The target was a nuclear transport factor 2 family protein from Xanthomonadaceae.

Target sequence: MRTALRSLAFAAALLAVPAAMAQTSDRDAVDRIMQTFLAAYPTADGAAVSQVFHKDGVMIGYSPARGSALLQRTGQELAEGFNGTPAANEDKRKRTYEIVDIAENLAAVRVNLDYPGWRGVDYIVLLKTDGQWQMISKTWTGVLTSNTP

Starting nanobody sequence: QVQLVESGGGLVQAGGSLRLSCAASGNISDFSIVGWYRQTPGSQRELVATIVLYKRRGAGNTNYVDSVKGRFTISGDNAKNTVYLQMSSLKPEDTAVYYCNLLDYGKAFDGAEEYWGQGTQVTVSS

In silico complex, binder last:
């Protein structure tokens, strides 16, 4: 009886891994992915994008100021666009992000974009499959700010 | 660095035609949107037409404001990095300075480098 009670208490302690520790691990992983993704911009590092954005994922966006249609790329096409040549004004482009939620194997991240002449937002969705997080979608919009009279 | 050079403006009688050209030089990504805008004194620039350009896939969707539909046609020539605005059935109210605008979206599709031309005058006489 004493040995069985110790075994049950030990097994219960092992099974009682706190949800806060699991979510902290998931939050750290999502943070690392977002840091990897945002760090790809200064050098237009397509390999870094391919590392974190699923090749069959979807990027889709809309710019209402231009009357344009929806602009759509796969994750592979997005990564190919990071071709080693950053934007001419990259040093003036500012990006911040906030993890909006992590629920089971799903995460949502908001990215705020503050560029010369452009203000925008991304909503990014990530999935954890086989214990690994990846970006699967990026939906964006934004407005031109340089034409204000 | 991208530079835009507009040409083809001038004086034309009502009912006439002009073709504007916007030649782009410099390193343009695989994806851009080119637009023609126009402006009369005392007003904001008004969008006229847009075209989506893919270097690898050619020209994509076009869009027009209602006042020019059926009269104006925007087209692209990726080999020359040039966009055209064919203007037909011109009216005196089409008189304006016409500007070419290029948004280069290539890296991320979440913000563009914006370039403007210097503008070309179109004057439609009655």

All structures and binding effects described here were inferred by computation, not measured.

The first candidate carried N101G, in the binder's CDR3 loop, and was predicted to bind worse than the starting sequence. N101 had rested against target R66 and hydrogen-bonded to it. Glycine has no side chain to do either job, and it also loosens the backbone. Either could explain the loss, though the variant could not be placed reliably on the target.

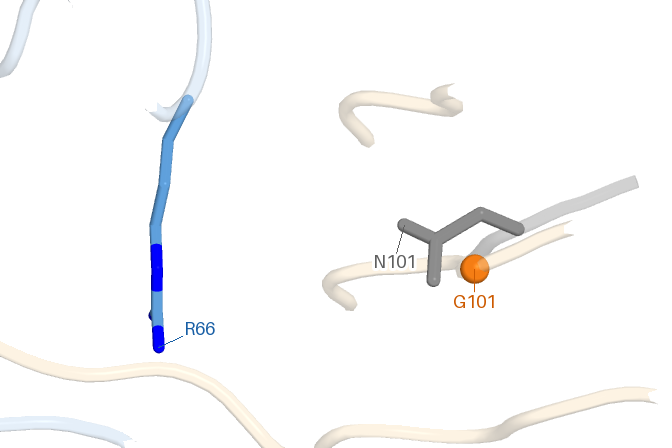
N101G beside target R66, with the old side chain in gray, the new residue in orange and target residues in blue. The close-ups each come from a single predicted structure, whose polar contacts are dashed; the discussion ignores those that don't recur across predictions.

F109Y, further along CDR3, was predicted to be neutral, so the starting design remained the parent sequence. F109 had lain against target M59, R73 and W140, with a hydrogen bond from its backbone to W140. Tyrosine keeps the aromatic ring and adds a hydroxyl, but the modelled arrangement was too uncertain to show what that group did.

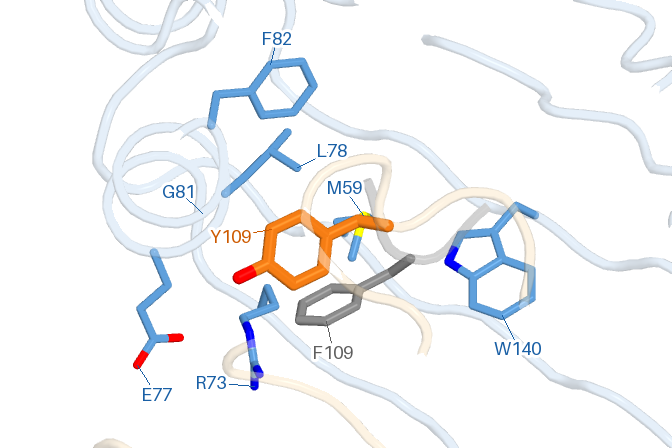
F109Y among target residues including M59, R73 and W140.

Combining two CDR3 swaps, K107N+F109Y, gave far higher predicted affinity, and this candidate became the parent sequence. K107 had touched target T85 and P86 and hydrogen-bonded to the T85 backbone, whereas the shorter N107 sat against G81. Y109 nestled among target M59, L71, R73 and L78 and formed a hydrogen bond with R73.

Next door, binder D110 gave up its hydrogen bond to target Y41 and its contact with L113, but gained a salt bridge and a backbone hydrogen bond to R93, suggesting that the loop had settled differently. Since F109Y alone had been neutral, the gain appeared to need K107N, either for itself or in partnership with the tyrosine.

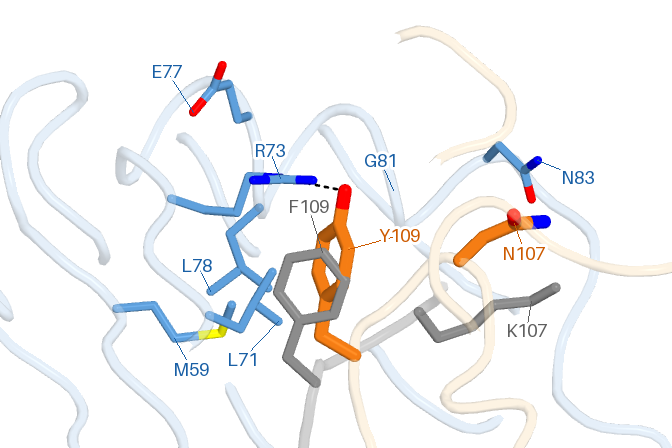
K107N+F109Y with target M59, L71, R73, L78 and G81.

N107H underperformed the new parent sequence in silico. Histidine touched target G81 just as asparagine had, and binder I33 picked up a contact with target L71, but D110 lost its backbone hydrogen bond to target R93. The larger ring may have nudged the loop out of its preferred position.

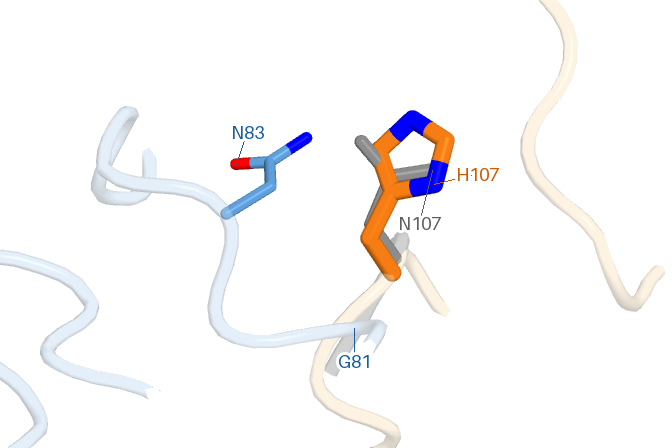
N107H near target G81 and N83.

The CDR3 swap D110G was predicted to be strongly deleterious. In the parent sequence, the aspartate formed salt bridges with target R93 and R95, hydrogen-bonded to Y115 and leaned on Y41. The glycine variant gave no dependable structure, but removing a carboxylate held by two arginines plausibly cost much more than was saved by easing repulsion from nearby target E90.

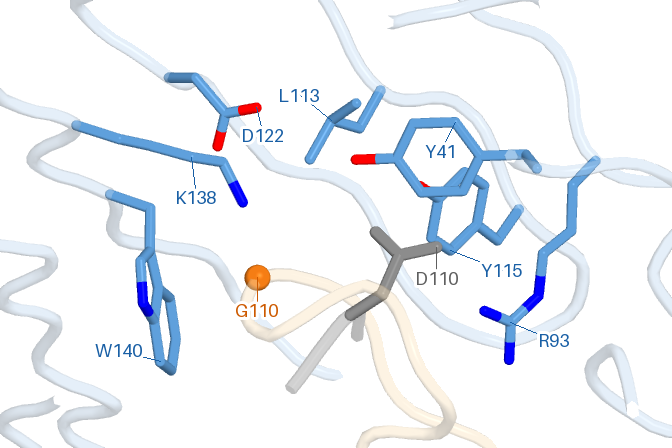
D110G surrounded by target Y41, R93, Y115 and K138.

With A112Y, also in CDR3, predicted affinity was far lower. The alanine's methyl group had been tucked against target W118. A tyrosine ring might not have fitted the same loop arrangement, although no trustworthy model of the complex emerged to confirm a clash.

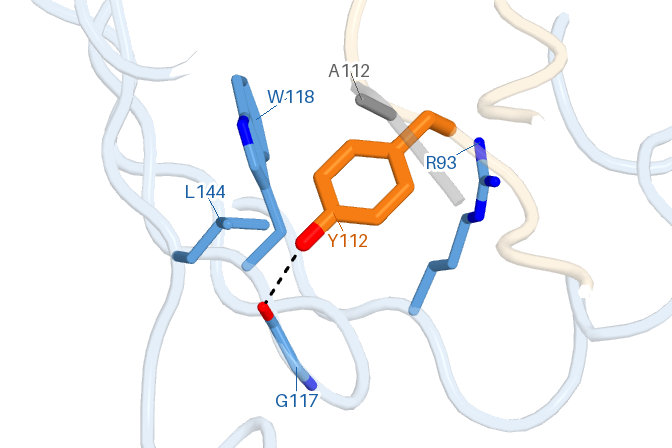
A112Y with target R93, G117, W118 and L144.

A112G, at the same position, was predicted to destabilize the complex. Where alanine had pressed against target W118, glycine only grazed G117 and W118. Even a methyl group can make a useful nonpolar contact with a tryptophan, and it restrains the backbone too, so alanine seemed to offer something that neither glycine nor tyrosine did.

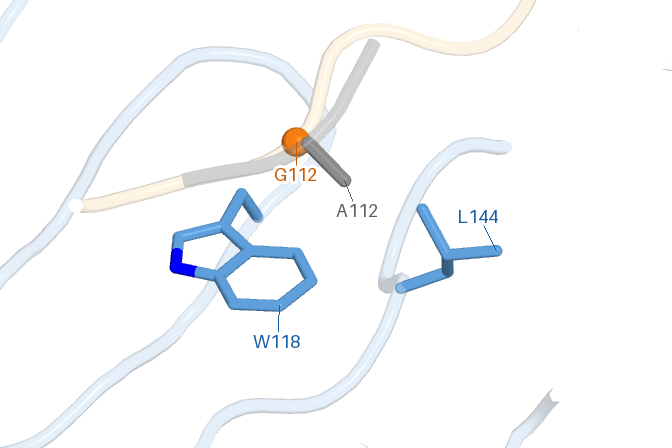
A112G next to target W118 and L144.

The D110F candidate was predicted to bind far worse. Phenylalanine could in principle lie against target Y41 and Y115, but it cannot reproduce the aspartate's salt bridges or side-chain hydrogen bond, and its actual placement remained unresolved. With both a tiny and a bulky replacement faring badly, the carboxylate itself looked important.

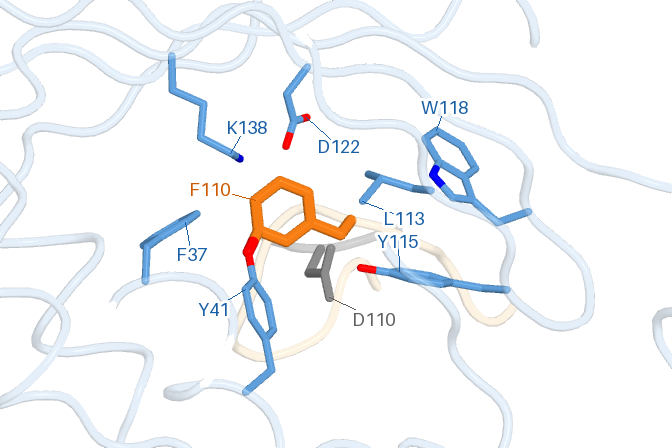
D110F amid target Y41, L113, Y115, W118 and K138.

In CDR1, F31Y was predicted to be beneficial, and it joined the parent sequence. F31 had rested on target L71. Tyrosine preserved that contact and added a hydrogen bond to the backbone of target A69. The likely advantage was a new polar interaction gained without sacrificing the ring's hydrophobic contact.

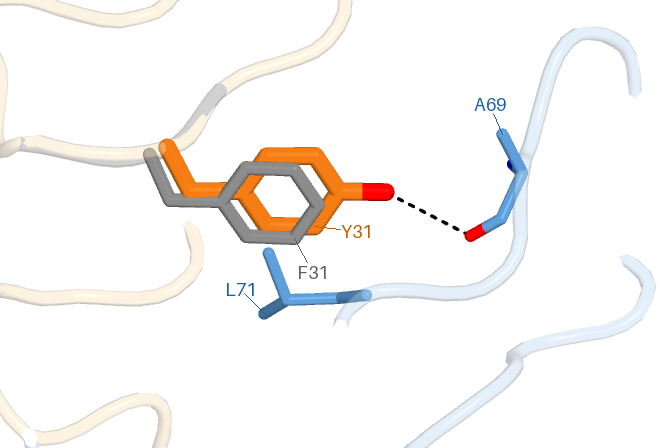
F31Y beside target A69 and L71.

T50I+A112W, pairing a CDR2 swap with one in CDR3, lowered predicted affinity. T50 had only brushed target R66 and G67, while I50 made firmer contact with G67. W112 kept alanine's contact with target W118, reached L144 and hydrogen-bonded to S63, but binder Y105 lost its own contact with S63. The added contacts did not explain the decline, and neither swap could be blamed alone.

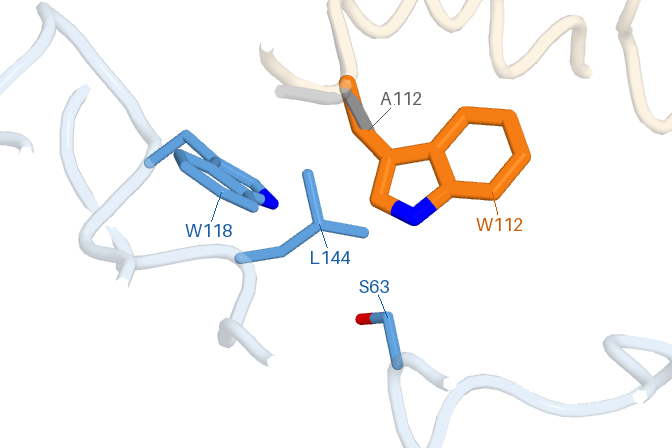
A112W with target S63, W118 and L144.

A112Y came up again, now on the parent sequence containing Y31, and underperformed by a wide margin in silico. Once more, alanine's contact with target W118 gave way to a complex that could not be modelled with confidence. Bulk alone was an incomplete explanation, because the still larger tryptophan had found a place in the previous candidate.

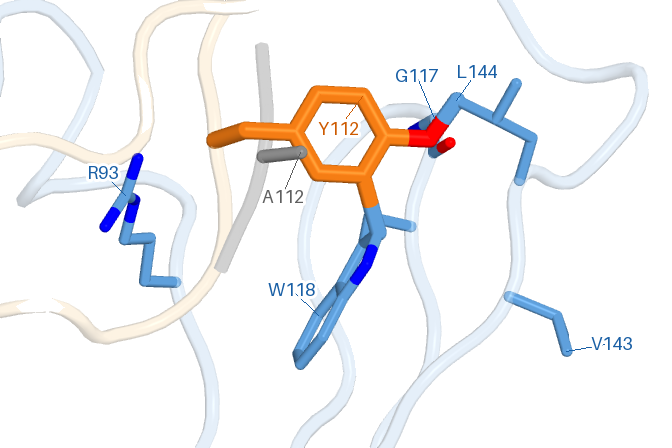
A112Y near target G117, W118, V143 and L144.

The next candidate, V52M+N107L, was predicted to destabilize the complex greatly. In CDR2, V52 had scarcely reached target G67, and methionine extended to L71. Leucine at 107 left target G81 for A44 and F82.

Binder A108 and Y109 gained contacts, but CDR1 lost the salt bridge from D30 to target R73, the hydrogen bond from Y31 to target A69 and the contact of I33 with target S68. Extra packing in one place may have come at the expense of another, though the two swaps' contributions could not be separated.

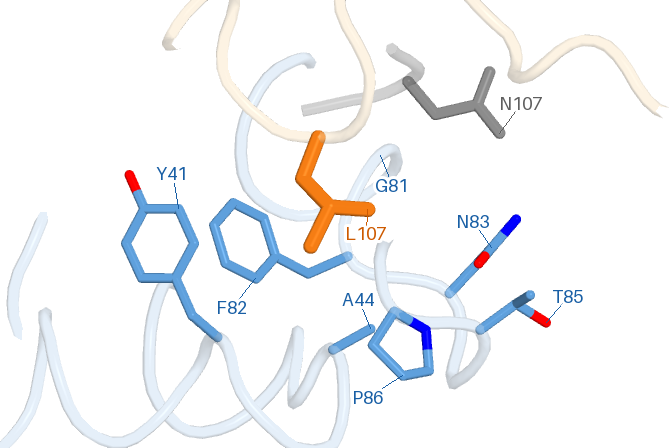
N107L among target residues including A44, G81 and F82.

N107I on its own was predicted to be deleterious. Isoleucine retained the contact with target G81 and added Y41, A44 and F82, while the backbone of binder A108 gained a hydrogen bond to target K138. However, D110 lost its salt bridges to target R93 and R95. As with histidine, replacing N107 seemed to disturb D110, and more hydrophobic contact apparently did not compensate.

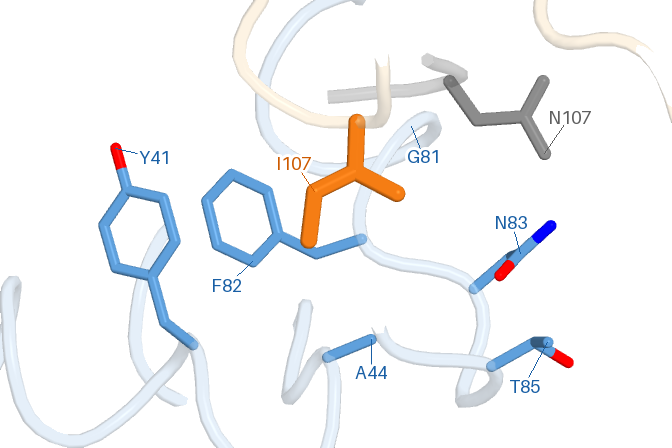
N107I with target Y41, A44, G81 and F82.

Y54D, in CDR2, outperformed the parent sequence in silico and was carried forward. The tyrosine had lain against target L71, whereas aspartate formed a salt bridge with R73. Binder D30 gained a backbone hydrogen bond to that same arginine, and binder R56 settled against target R73 and E77, although Y105 lost touch with target S63 and W118. A negative charge probably suited this spot because the binder's own R56 and R57 lay close to the positively charged R73.

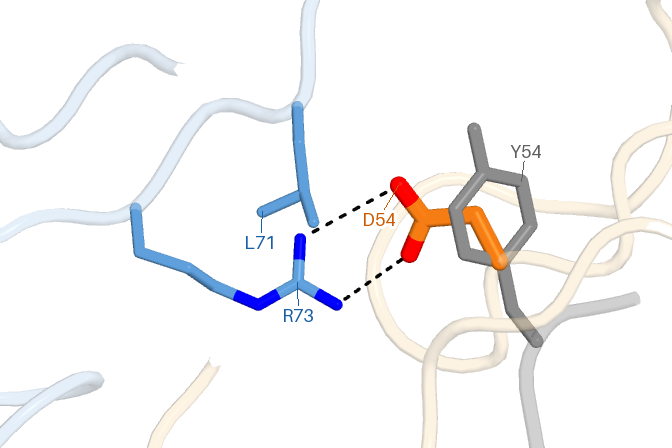
Y54D beside target L71 and R73.

For R56G+G111D, in CDR2 and CDR3 respectively, predicted affinity was far lower. R56 had formed salt bridges with target E77 and E80, and glycine made no lasting contact in its place. G111 had only skimmed target Y115 and W118. D111 pressed against both and paired with target R93, but D110 lost its own salt bridge to that arginine.

The new aspartate thus seemed to take over an existing partner while the R56 charge pairs vanished. Binder Y109 also lost its hydrogen bond to target R73. Either swap, or both, could have driven the drop.

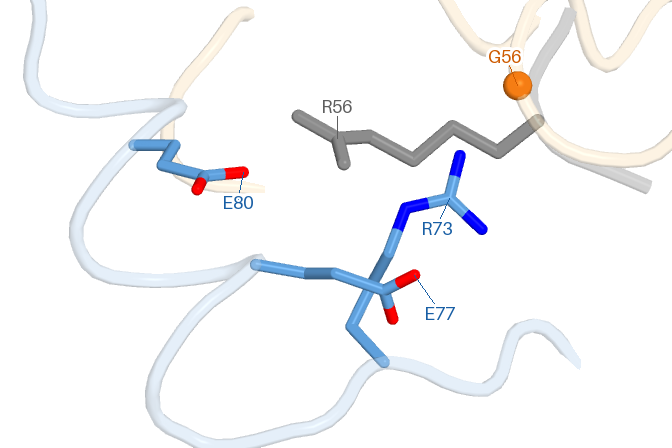
R56G with target R73, E77 and E80.

I33Y+Y109W, which enlarged one residue in CDR1 and one in CDR3, was predicted to bind much worse. Y33 kept isoleucine's contact with target S68, added R66 and G67, and hydrogen-bonded to the G67 backbone. W109 occupied much the same patch as tyrosine but lacked its hydrogen bonds to target R73 and W140. Binder D30 also lost its salt bridge and backbone hydrogen bond to R73. A weakened polar network around that arginine was a plausible cause, though it could not be pinned on one swap.

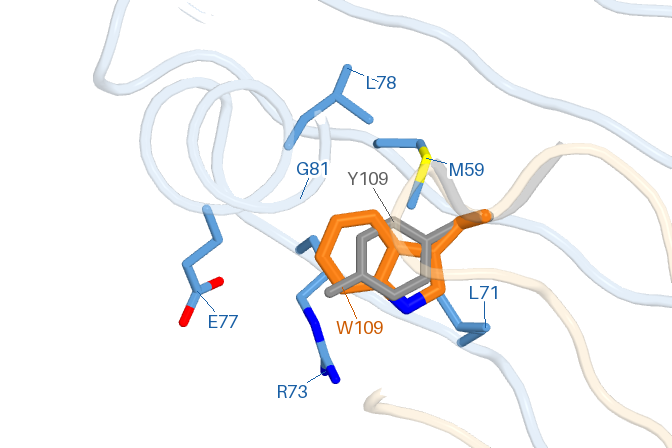
Y109W amid target M59, L71, R73, E77 and L78.

The CDR1 swap Y31W was predicted to be neutral and was not kept. In the model of this parent sequence, Y31 touched target L71 but no longer showed its earlier hydrogen bond. Tryptophan spread across target A69, L70, L71 and R73. Elsewhere, binder Y105 regained contact with target S63, and E113 lost a hydrogen bond to target N89. The broader footprint brought no clear net benefit.

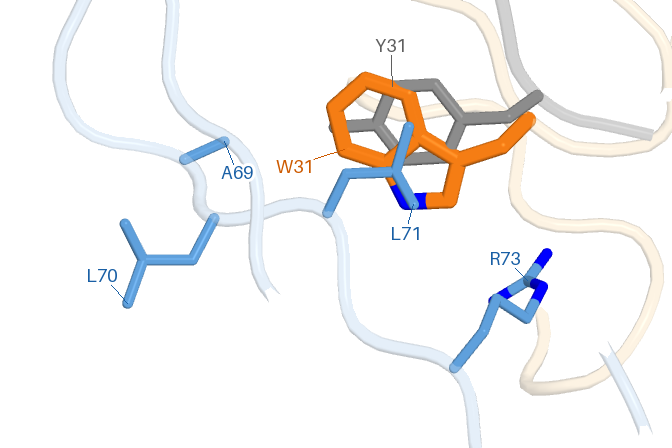
Y31W next to target A69, L70, L71 and R73.

The best design overall carried F31Y+Y54D+K107N+F109Y. It was predicted to bind far better than the starting nanobody, and its interface was modelled with confidence.

Final sequence: QVQLVESGGGLVQAGGSLRLSCAASGNISDYSIVGWYRQTPGSQRELVATIVLDKRRGAGNTNYVDSVKGRFTISGDNAKNTVYLQMSSLKPEDTAVYYCNLLDYGNAYDGAEEYWGQGTQVTVSS

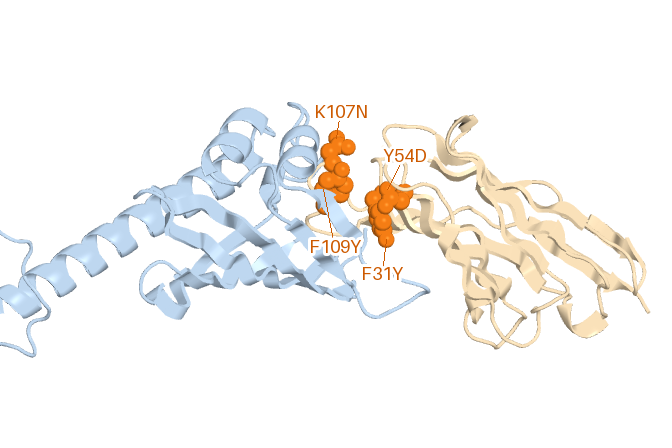
The final complex, with the target in pale blue, the binder in pale orange and the side chains changed from the start as orange spheres.

Taken together, the predictions favored a binder anchored by CDR3. Position 110 called for aspartate to pair with target R93 and R95 and hydrogen-bond to Y115. Asparagine at 107 worked best alongside tyrosine at 109, whose ring lay among target M59, L71 and L78 and which also hydrogen-bonded to R73. Alanine was preferred at 112, against target W118, and asparagine was favored over glycine at 101.

Around that core, the models favored complementary charges: binder D30 and D54 facing target R73, and binder R56 and R57 facing the acidic patch of target E77 and E80. Position 31 suited an aromatic side chain on target L71, with tyrosine ahead of phenylalanine and tryptophan about level with tyrosine.

The predictions argued against removing the charge at 110, putting glycine or a large aromatic at 112, and placing histidine or a hydrophobic side chain at 107. Added packing generally did not pay when it came with the loss of salt bridges to target R73, R93 or R95.